# Nanobody design against a bacterial glycogen-binding domain

The target was a bacterial protein annotated as containing an AMP-activated protein kinase glycogen-binding domain.

Target sequence: MKKSDSNKKKSVEFRLQAEPGKNIFVAGTFNNWNPIKMKQTDKGGGLYTITFHLPPGSHEYKFVVDDDWQIDSKNPETVQNAFGSMNSIVTL

The site combined strand residues Lys62, Trp69, Asn81, Gly84 and Asn87 with loop residues Asn32, Trp33, Asn34, Pro35, Asp67, Ala82 and Phe83. The binder was a 125-residue nanobody, numbered sequentially rather than by an antibody scheme.

Starting nanobody: QVQLVESGGGSVQAGGSLRLSCAASGYTSSIRIMGWFRQAPGKEREGVAALNTRTGFTYYADSVKGRFTVSLDNAKNTVYLQMNSLKPEDTALYYCAAARSPGGDPRNPNDFDYWGQGTQVTVSA

Computed backbone of the complex, before any changes:
């Protein structure tokens, strides 16, 4: 990550390890909960990633793995949402 | 790819009741949240009630708690809004909305993917 100016946005990489060939998405407060597909970036090793540039503050998200909405198991930070389930949260 | 059609709106005197229905069709298996928004003239669209289609967890705006009940008939893909003890302040265009994500905020219209045309509710004093 590079601070290029007084800009408020920071680069955030979301990462998920899953079996190769799965449909993996991320959705969160930053994209109005509209799933966007993550890229497999380790040549068949099952690592999926995507990078966003997000302003400072808290950002809630979930991963979608073949239509299954899950928290990020590698991130211990969660919050309860208004529907009684947990979202993952990253604070910048 | 999801269509929502509301019905049940109309005019009623204060203290009365109405039941709104919203039938969903199309790719309804993707829907995780169904809910109701309303918009009075000159006001922002506000979240009224919502239901998580898998868990049954419900949300209600403070202004309607105890008077409105949201429910779902999964067999018919239909969500209902039972509105009791209606007040003139409940007068608005009521919209059915649906979201694919279980993670969003029922108060934020931008977190909903599909919308109905709206049905008018008018409550006279």
């Amino acid at each position: 990550m590079k601070k290029s100016d007084s800009n408020k946005k920071k680069s955030v990489e979301f990462r998920l390890q899953a079996e190769p060939g799965k449909n993996i998405f991320v959705a969160g407060t930053f994209n109005n909960w509209n799933p966007i597909k993550m890229k497999q970036t380790d040549k068949g090793g099952g690592l999926y990633t995507i990078t966003f540039h997000l302003p400072p503050g808290s950002h809630e998200y979930k991963f979608v793995v073949d239509d299954d909405w899950q928290i990020d198991s590698k991130n211990p930070e969660t919050v309860q949402n208004a529907f009684g389930s947990m979202n993952s949260i990253v604070t910048l | 790819q999801v269509q929502l059609v509301e019905s049940g709106g109309g005019s009623v005197q204060a203290g009365g009741s109405l039941r709104l229905s919203c039938a969903a069709s199309g790719y309804t298996s993707s829907i995780r949240i169904m809910g109701w928004f309303r918009q009075a003239p000159g006001k922002e669209r506000e979240g009224v009630a919502a239901l998580n289609t898998r868990t049954g967890f419900t949300y209600y705006a403070d202004s309607v708690k105890g008077r409105f009940t949201v429910s779902l008939d999964n067999a018919k893909n239909t969500v209902y809004l039972q509105m009791n003890s209606l007040k003139p302040e409940d007068t608005a265009l009521y919209y059915c909305a649906a979201a694919r994500s279980p993670g969003g905020d029922p108060r934020n219209p931008n977190d909903f993917d599909y919308w109905g045309q709206g049905t008018q509710v008018t409550v006279s004093a």

All structures and binding outcomes here were computed, and none was tested experimentally. Each design mutated the incumbent, the best nanobody so far, and was compared with it.

## G104N

In the nanobody's CDR3, Gly104 only grazed target Trp33 and Phe83. Changing it to asparagine was predicted to weaken binding greatly. The variant had no reliable placement on the target, perhaps because the loop needed glycine's small size or backbone freedom.

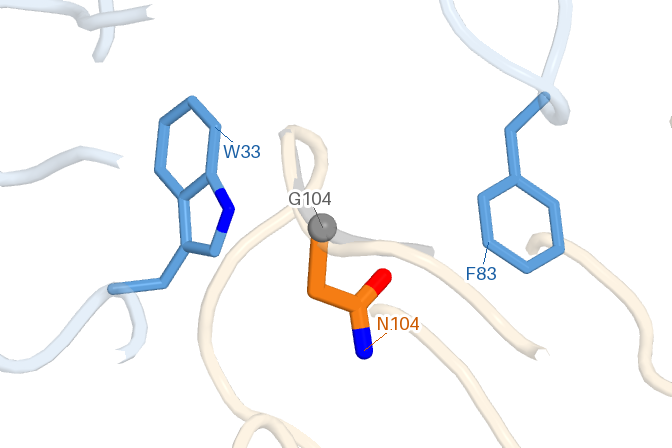
G104N beside target Trp33 and Phe83, with the old residue gray, the new one orange and target residues blue. These views use one predicted model apiece and draw its polar contacts as dashes; the description keeps to bonds found in a majority of the models.

## F57S and G104D

CDR2 Phe57, which lay against target Phe83 and Gly84, became serine, while the lightly contacting Gly104 became aspartate. The modelled interaction got much weaker, and its geometry was uncertain. Losing the aromatic ring, losing the glycine, or both could have been responsible.

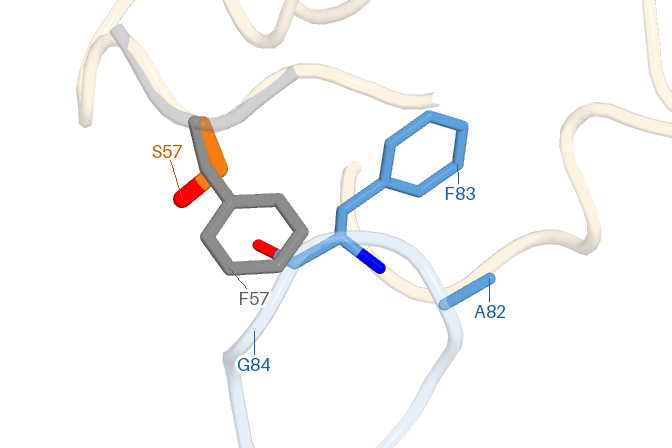
F57S laid onto the earlier design's pose, with target Ala82, Phe83 and Gly84.

## G103H and P106T

Two CDR3 residues changed: Gly103, whose backbone hydrogen-bonded to target Asn87, and Pro106, which rested on target Ala82 and Phe83. This design was far inferior by the score and could not be placed with confidence. Histidine added bulk and threonine removed a backbone constraint, so either might have disturbed the loop.

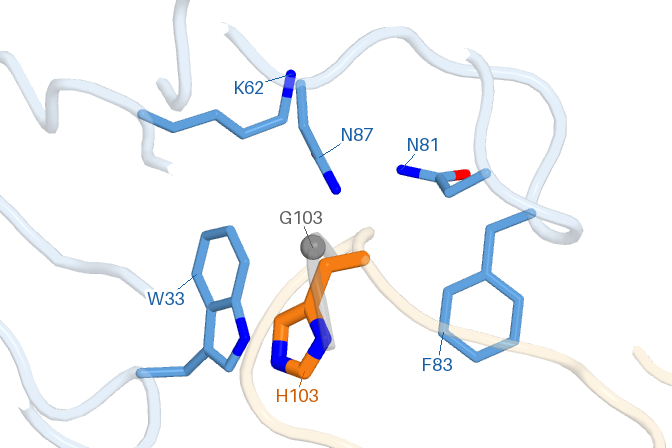
G103H with target Trp33, Lys62, Asn81, Phe83 and Asn87.

## S29F and S101A

CDR1 Ser29 had no consistent target contact, whereas CDR3 Ser101 sat against target Trp33 and Trp69. With phenylalanine and alanine in their places, predicted binding was improved, and this design became the incumbent.

Phe29 also made no lasting contact, and Ala101 kept both tryptophan contacts. A methyl group plausibly suited those aromatic rings better than a hydroxyl-bearing side chain, although neither mutation was tried alone.

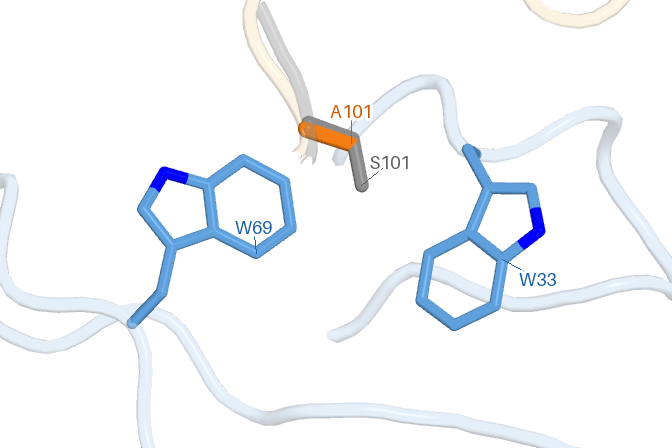
S101A with target Trp33 and Trp69.

## T58P and R100I

CDR2 Thr58 brushed target Ala82, and CDR3 Arg100 hydrogen-bonded to target Asn34. Replacing them with proline and isoleucine was predicted to strengthen binding, so both were carried forward.

Pro58 still only skimmed Ala82, but neighbouring nanobody Tyr59 gained contact with target Phe83. Ile100 exchanged the hydrogen bond for nonpolar contact with target Pro35. The gain could have come from that contact, from a better-positioned CDR2, or from both.

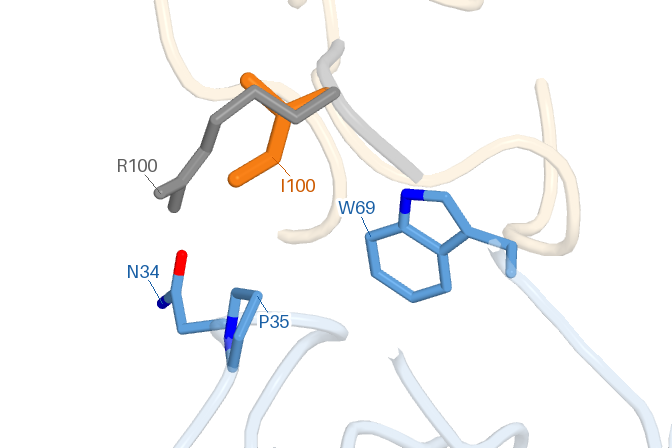
R100I with target Asn34, Pro35 and Trp69.

## F29Y and F57I

This design put tyrosine in place of Phe29, which had no regular target contact, and isoleucine in place of Phe57, which covered target Phe83 and Gly84. Predicted binding was reduced.

Tyr29 remained off the interface, while Ile57 retained Phe83 but lost Gly84. A branched side chain may have covered this patch less fully than a flat ring, though an effect of Tyr29 could not be excluded.

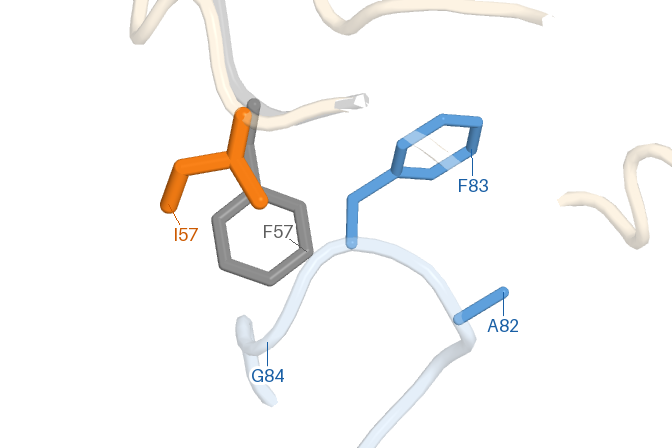
F57I with target Ala82, Phe83 and Gly84.

## L51Y and P102S

Leu51 in CDR2 made marginal contact with target Phe83, and Pro102 in CDR3 nestled against target Lys62 and Trp69. Substituting tyrosine and serine made the modelled interaction much weaker. No dependable binding geometry emerged, and this pair alone could not distinguish the cost of added bulk from that of losing proline's ring.

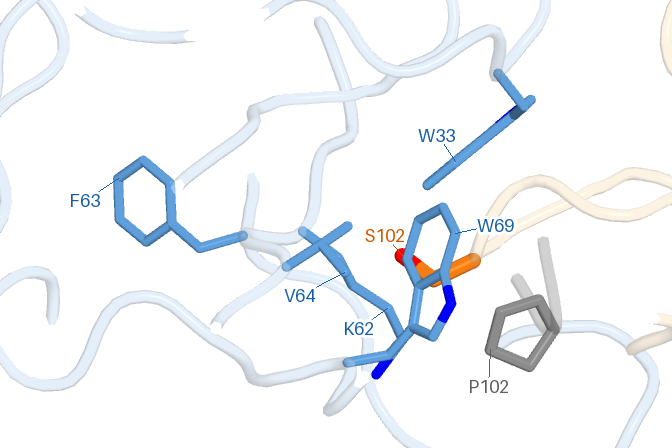
P102S laid onto the earlier design's pose, with target Trp33, Lys62, Phe63, Val64 and Trp69.

## P106F and D111E

Both mutations enlarged CDR3 residues: Pro106, against target Ala82 and Phe83, and Asp111, against target Trp33. By the score, the result was far inferior, with no trustworthy model of the complex. Glutamate preserved the charge and phenylalanine the nonpolar character, suggesting a problem of size or loop shape at one or both positions.

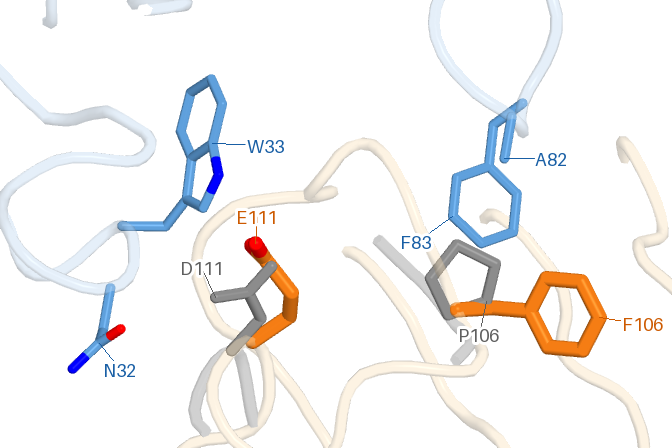
D111E and P106F laid onto the earlier design's pose, with target Asn32, Trp33, Ala82 and Phe83.

## I33W and A101V

The nanobody's Ile33, in CDR1, leaned on target Phe83, while its Ala101 met target Trp33 and Trp69. Tryptophan and valine at these positions were predicted to weaken binding sharply. The nanobody's placement became uncertain, possibly because at least one larger side chain crowded an already close fit.

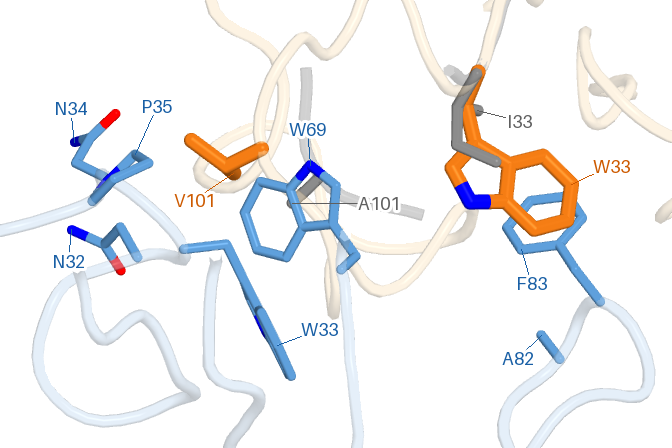
A101V and I33W laid onto the earlier design's pose, with target Asn32, Trp33, Asn34, Pro35, Trp69, Ala82 and Phe83.

## G103Y

Gly103, the nanobody's backbone link to target Asn87, was changed to tyrosine alone. Predicted binding was greatly reduced, and no convincing complex was obtained. The loop probably approached the target too closely here to accommodate a large ring.

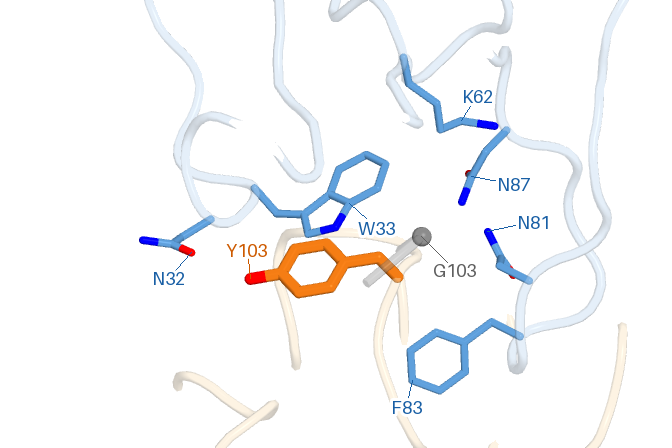
G103Y with target Asn32, Trp33, Lys62, Asn81, Phe83 and Asn87.

## P102S

Serine replaced Pro102 again, this time as the only mutation, removing the ring that lay against target Lys62 and Trp69. The design was far inferior to the incumbent by the score.

Ser102 hydrogen-bonded to Lys62 and, through its backbone, to target Asn81, but the Trp69 contact was gone. Those polar bonds apparently could not replace proline's fit against the indole ring or its restraint on the loop. This mutation could therefore explain much of the earlier result with L51Y.

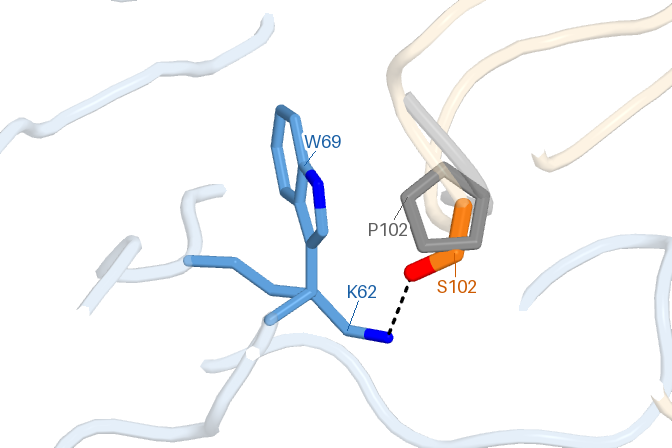
P102S with target Lys62 and Trp69.

## P106L

Pro106, seated on target Ala82 and Phe83, became leucine. The modelled interaction got far weaker, leaving the binding mode unresolved. Together with the threonine and phenylalanine variants, this suggested that proline's compact shape and fixed backbone mattered more than hydrophobicity alone.

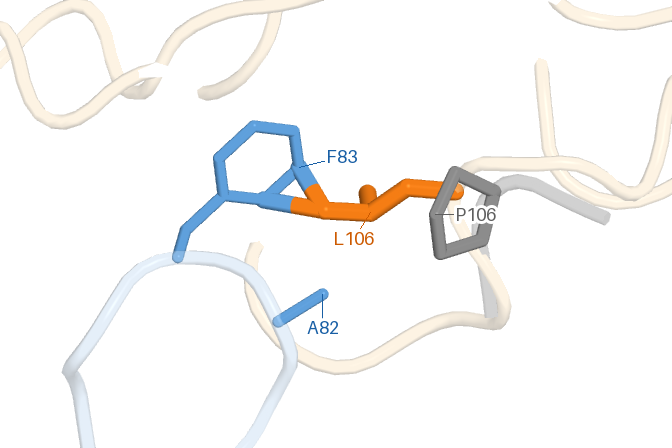
P106L with target Ala82 and Phe83.

## G103P and D111S

Gly103 bonded through its backbone to target Asn87, and Asp111 lay alongside target Trp33. Mutating them to proline and serine greatly reduced predicted binding and gave no credible placement. Proline restricts the backbone and lacks an amide hydrogen, either of which might have disrupted the link to Asn87. The contribution of Ser111 was not isolated.

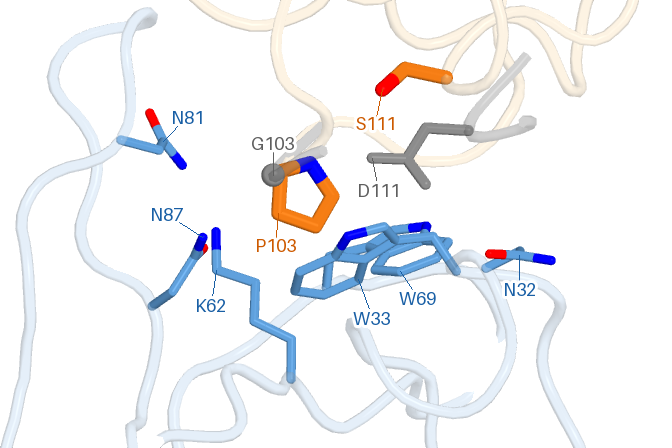
G103P and D111S with target Asn32, Trp33, Lys62, Trp69, Asn81 and Asn87.

## D113N

Asp113 in CDR3, which only just reached target Asn34, was exchanged for asparagine. This design was superior by the score and became the incumbent.

Asn113 formed a hydrogen bond to Asn34, the partner that Arg100 had once engaged. A neutral amide can both donate and accept hydrogen bonds, which probably made it a better match than the similarly sized carboxylate.

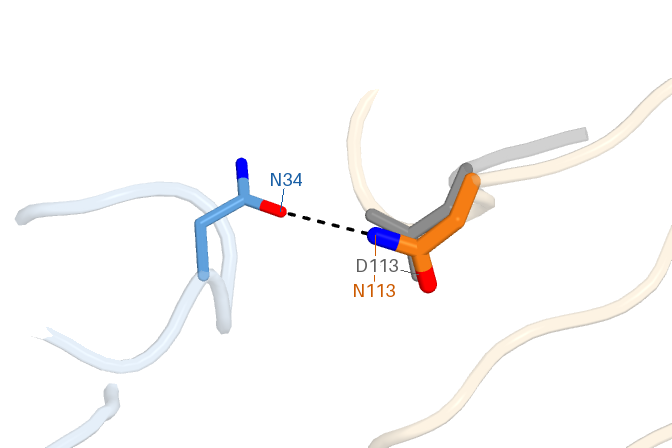
D113N with target Asn34.

## R32K

The nanobody's Arg32, in CDR1, hydrogen-bonded to the backbone of target Asp67. With lysine there, predicted binding was essentially unchanged, and the incumbent was retained.

Lys32 lost the bond and made only glancing contact with target Asp67 and Trp69. The bond may have contributed little, or the conserved positive charge may have been sufficient.

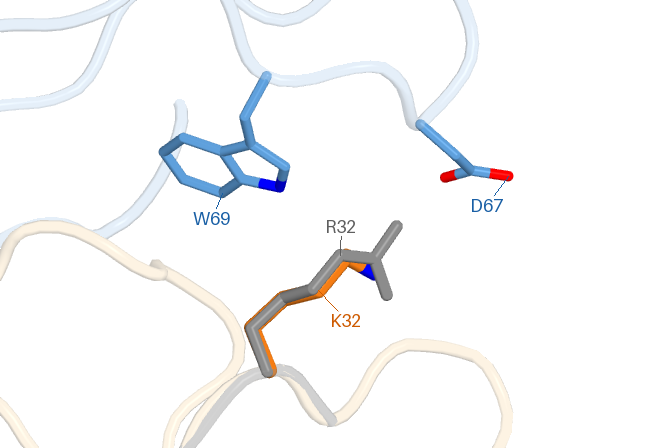
R32K with target Asp67 and Trp69.

## G103N

Asparagine was introduced at Gly103, the backbone partner of target Asn87. The mutation was predicted to weaken binding and was not kept.

Asn103 preserved that bond and added contacts with target Trp33 and Asn81. However, nanobody Ile100 lost a backbone hydrogen bond to target Trp69, and Pro102 lost contact with target Lys62. Making room for the side chain probably shifted the loop, consistent with the poor results for histidine, tyrosine and proline here.

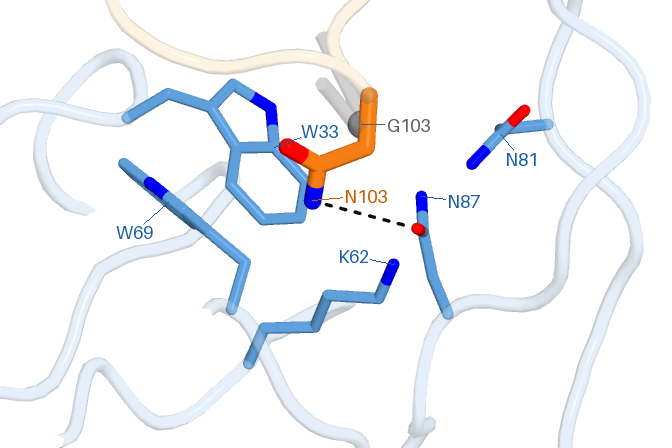
G103N with target Trp33, Lys62, Trp69, Asn81 and Asn87.

## The resulting nanobody

The best design carried S29F, T58P, R100I, S101A and D113N. It was far superior to the starting nanobody by the score, and its interface was predicted with confidence.

Final sequence: QVQLVESGGGSVQAGGSLRLSCAASGYTFSIRIMGWFRQAPGKEREGVAALNTRTGFPYYADSVKGRFTVSLDNAKNTVYLQMNSLKPEDTALYYCAAAIAPGGDPRNPNDFNYWGQGTQVTVSA

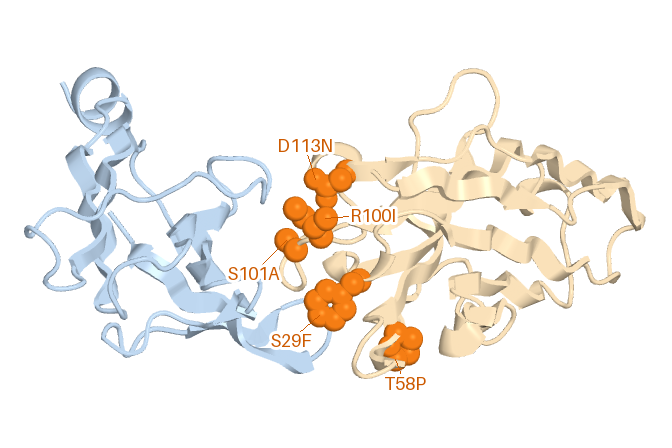
The whole final complex, with the target pale blue, the nanobody pale orange and side chains differing from the start as orange spheres.

## What the target wanted from a binder

The predictions favored a compact, largely nonpolar CDR3 against the target's tryptophans: Ala101 at Trp33 and Trp69, Pro102 at Lys62 and Trp69, and Ile100 alongside at Pro35. Glycine was preferred at nanobody positions 103 and 104, with the former's backbone bonding to target Asn87.

Target Phe83 was the other centre, surrounded by nanobody Ile33, Ala50, Asn52, Phe57, Tyr59 and Pro106. Here the models favored proline at 106 and, less certainly, an aromatic ring at 57. Among the polar residues, neutral Asn113 suited target Asn34, and position 32 accepted arginine or lysine. Asp111 lay against target Trp33 but was never varied alone.

The predictions argued against replacing Pro102, Gly103, Gly104 or Pro106 and, on evidence from paired mutations only, against extra bulk at nanobody positions 33 and 101. New hydrogen bonds or contacts did not pay off when they came at the expense of CDR3's existing fit.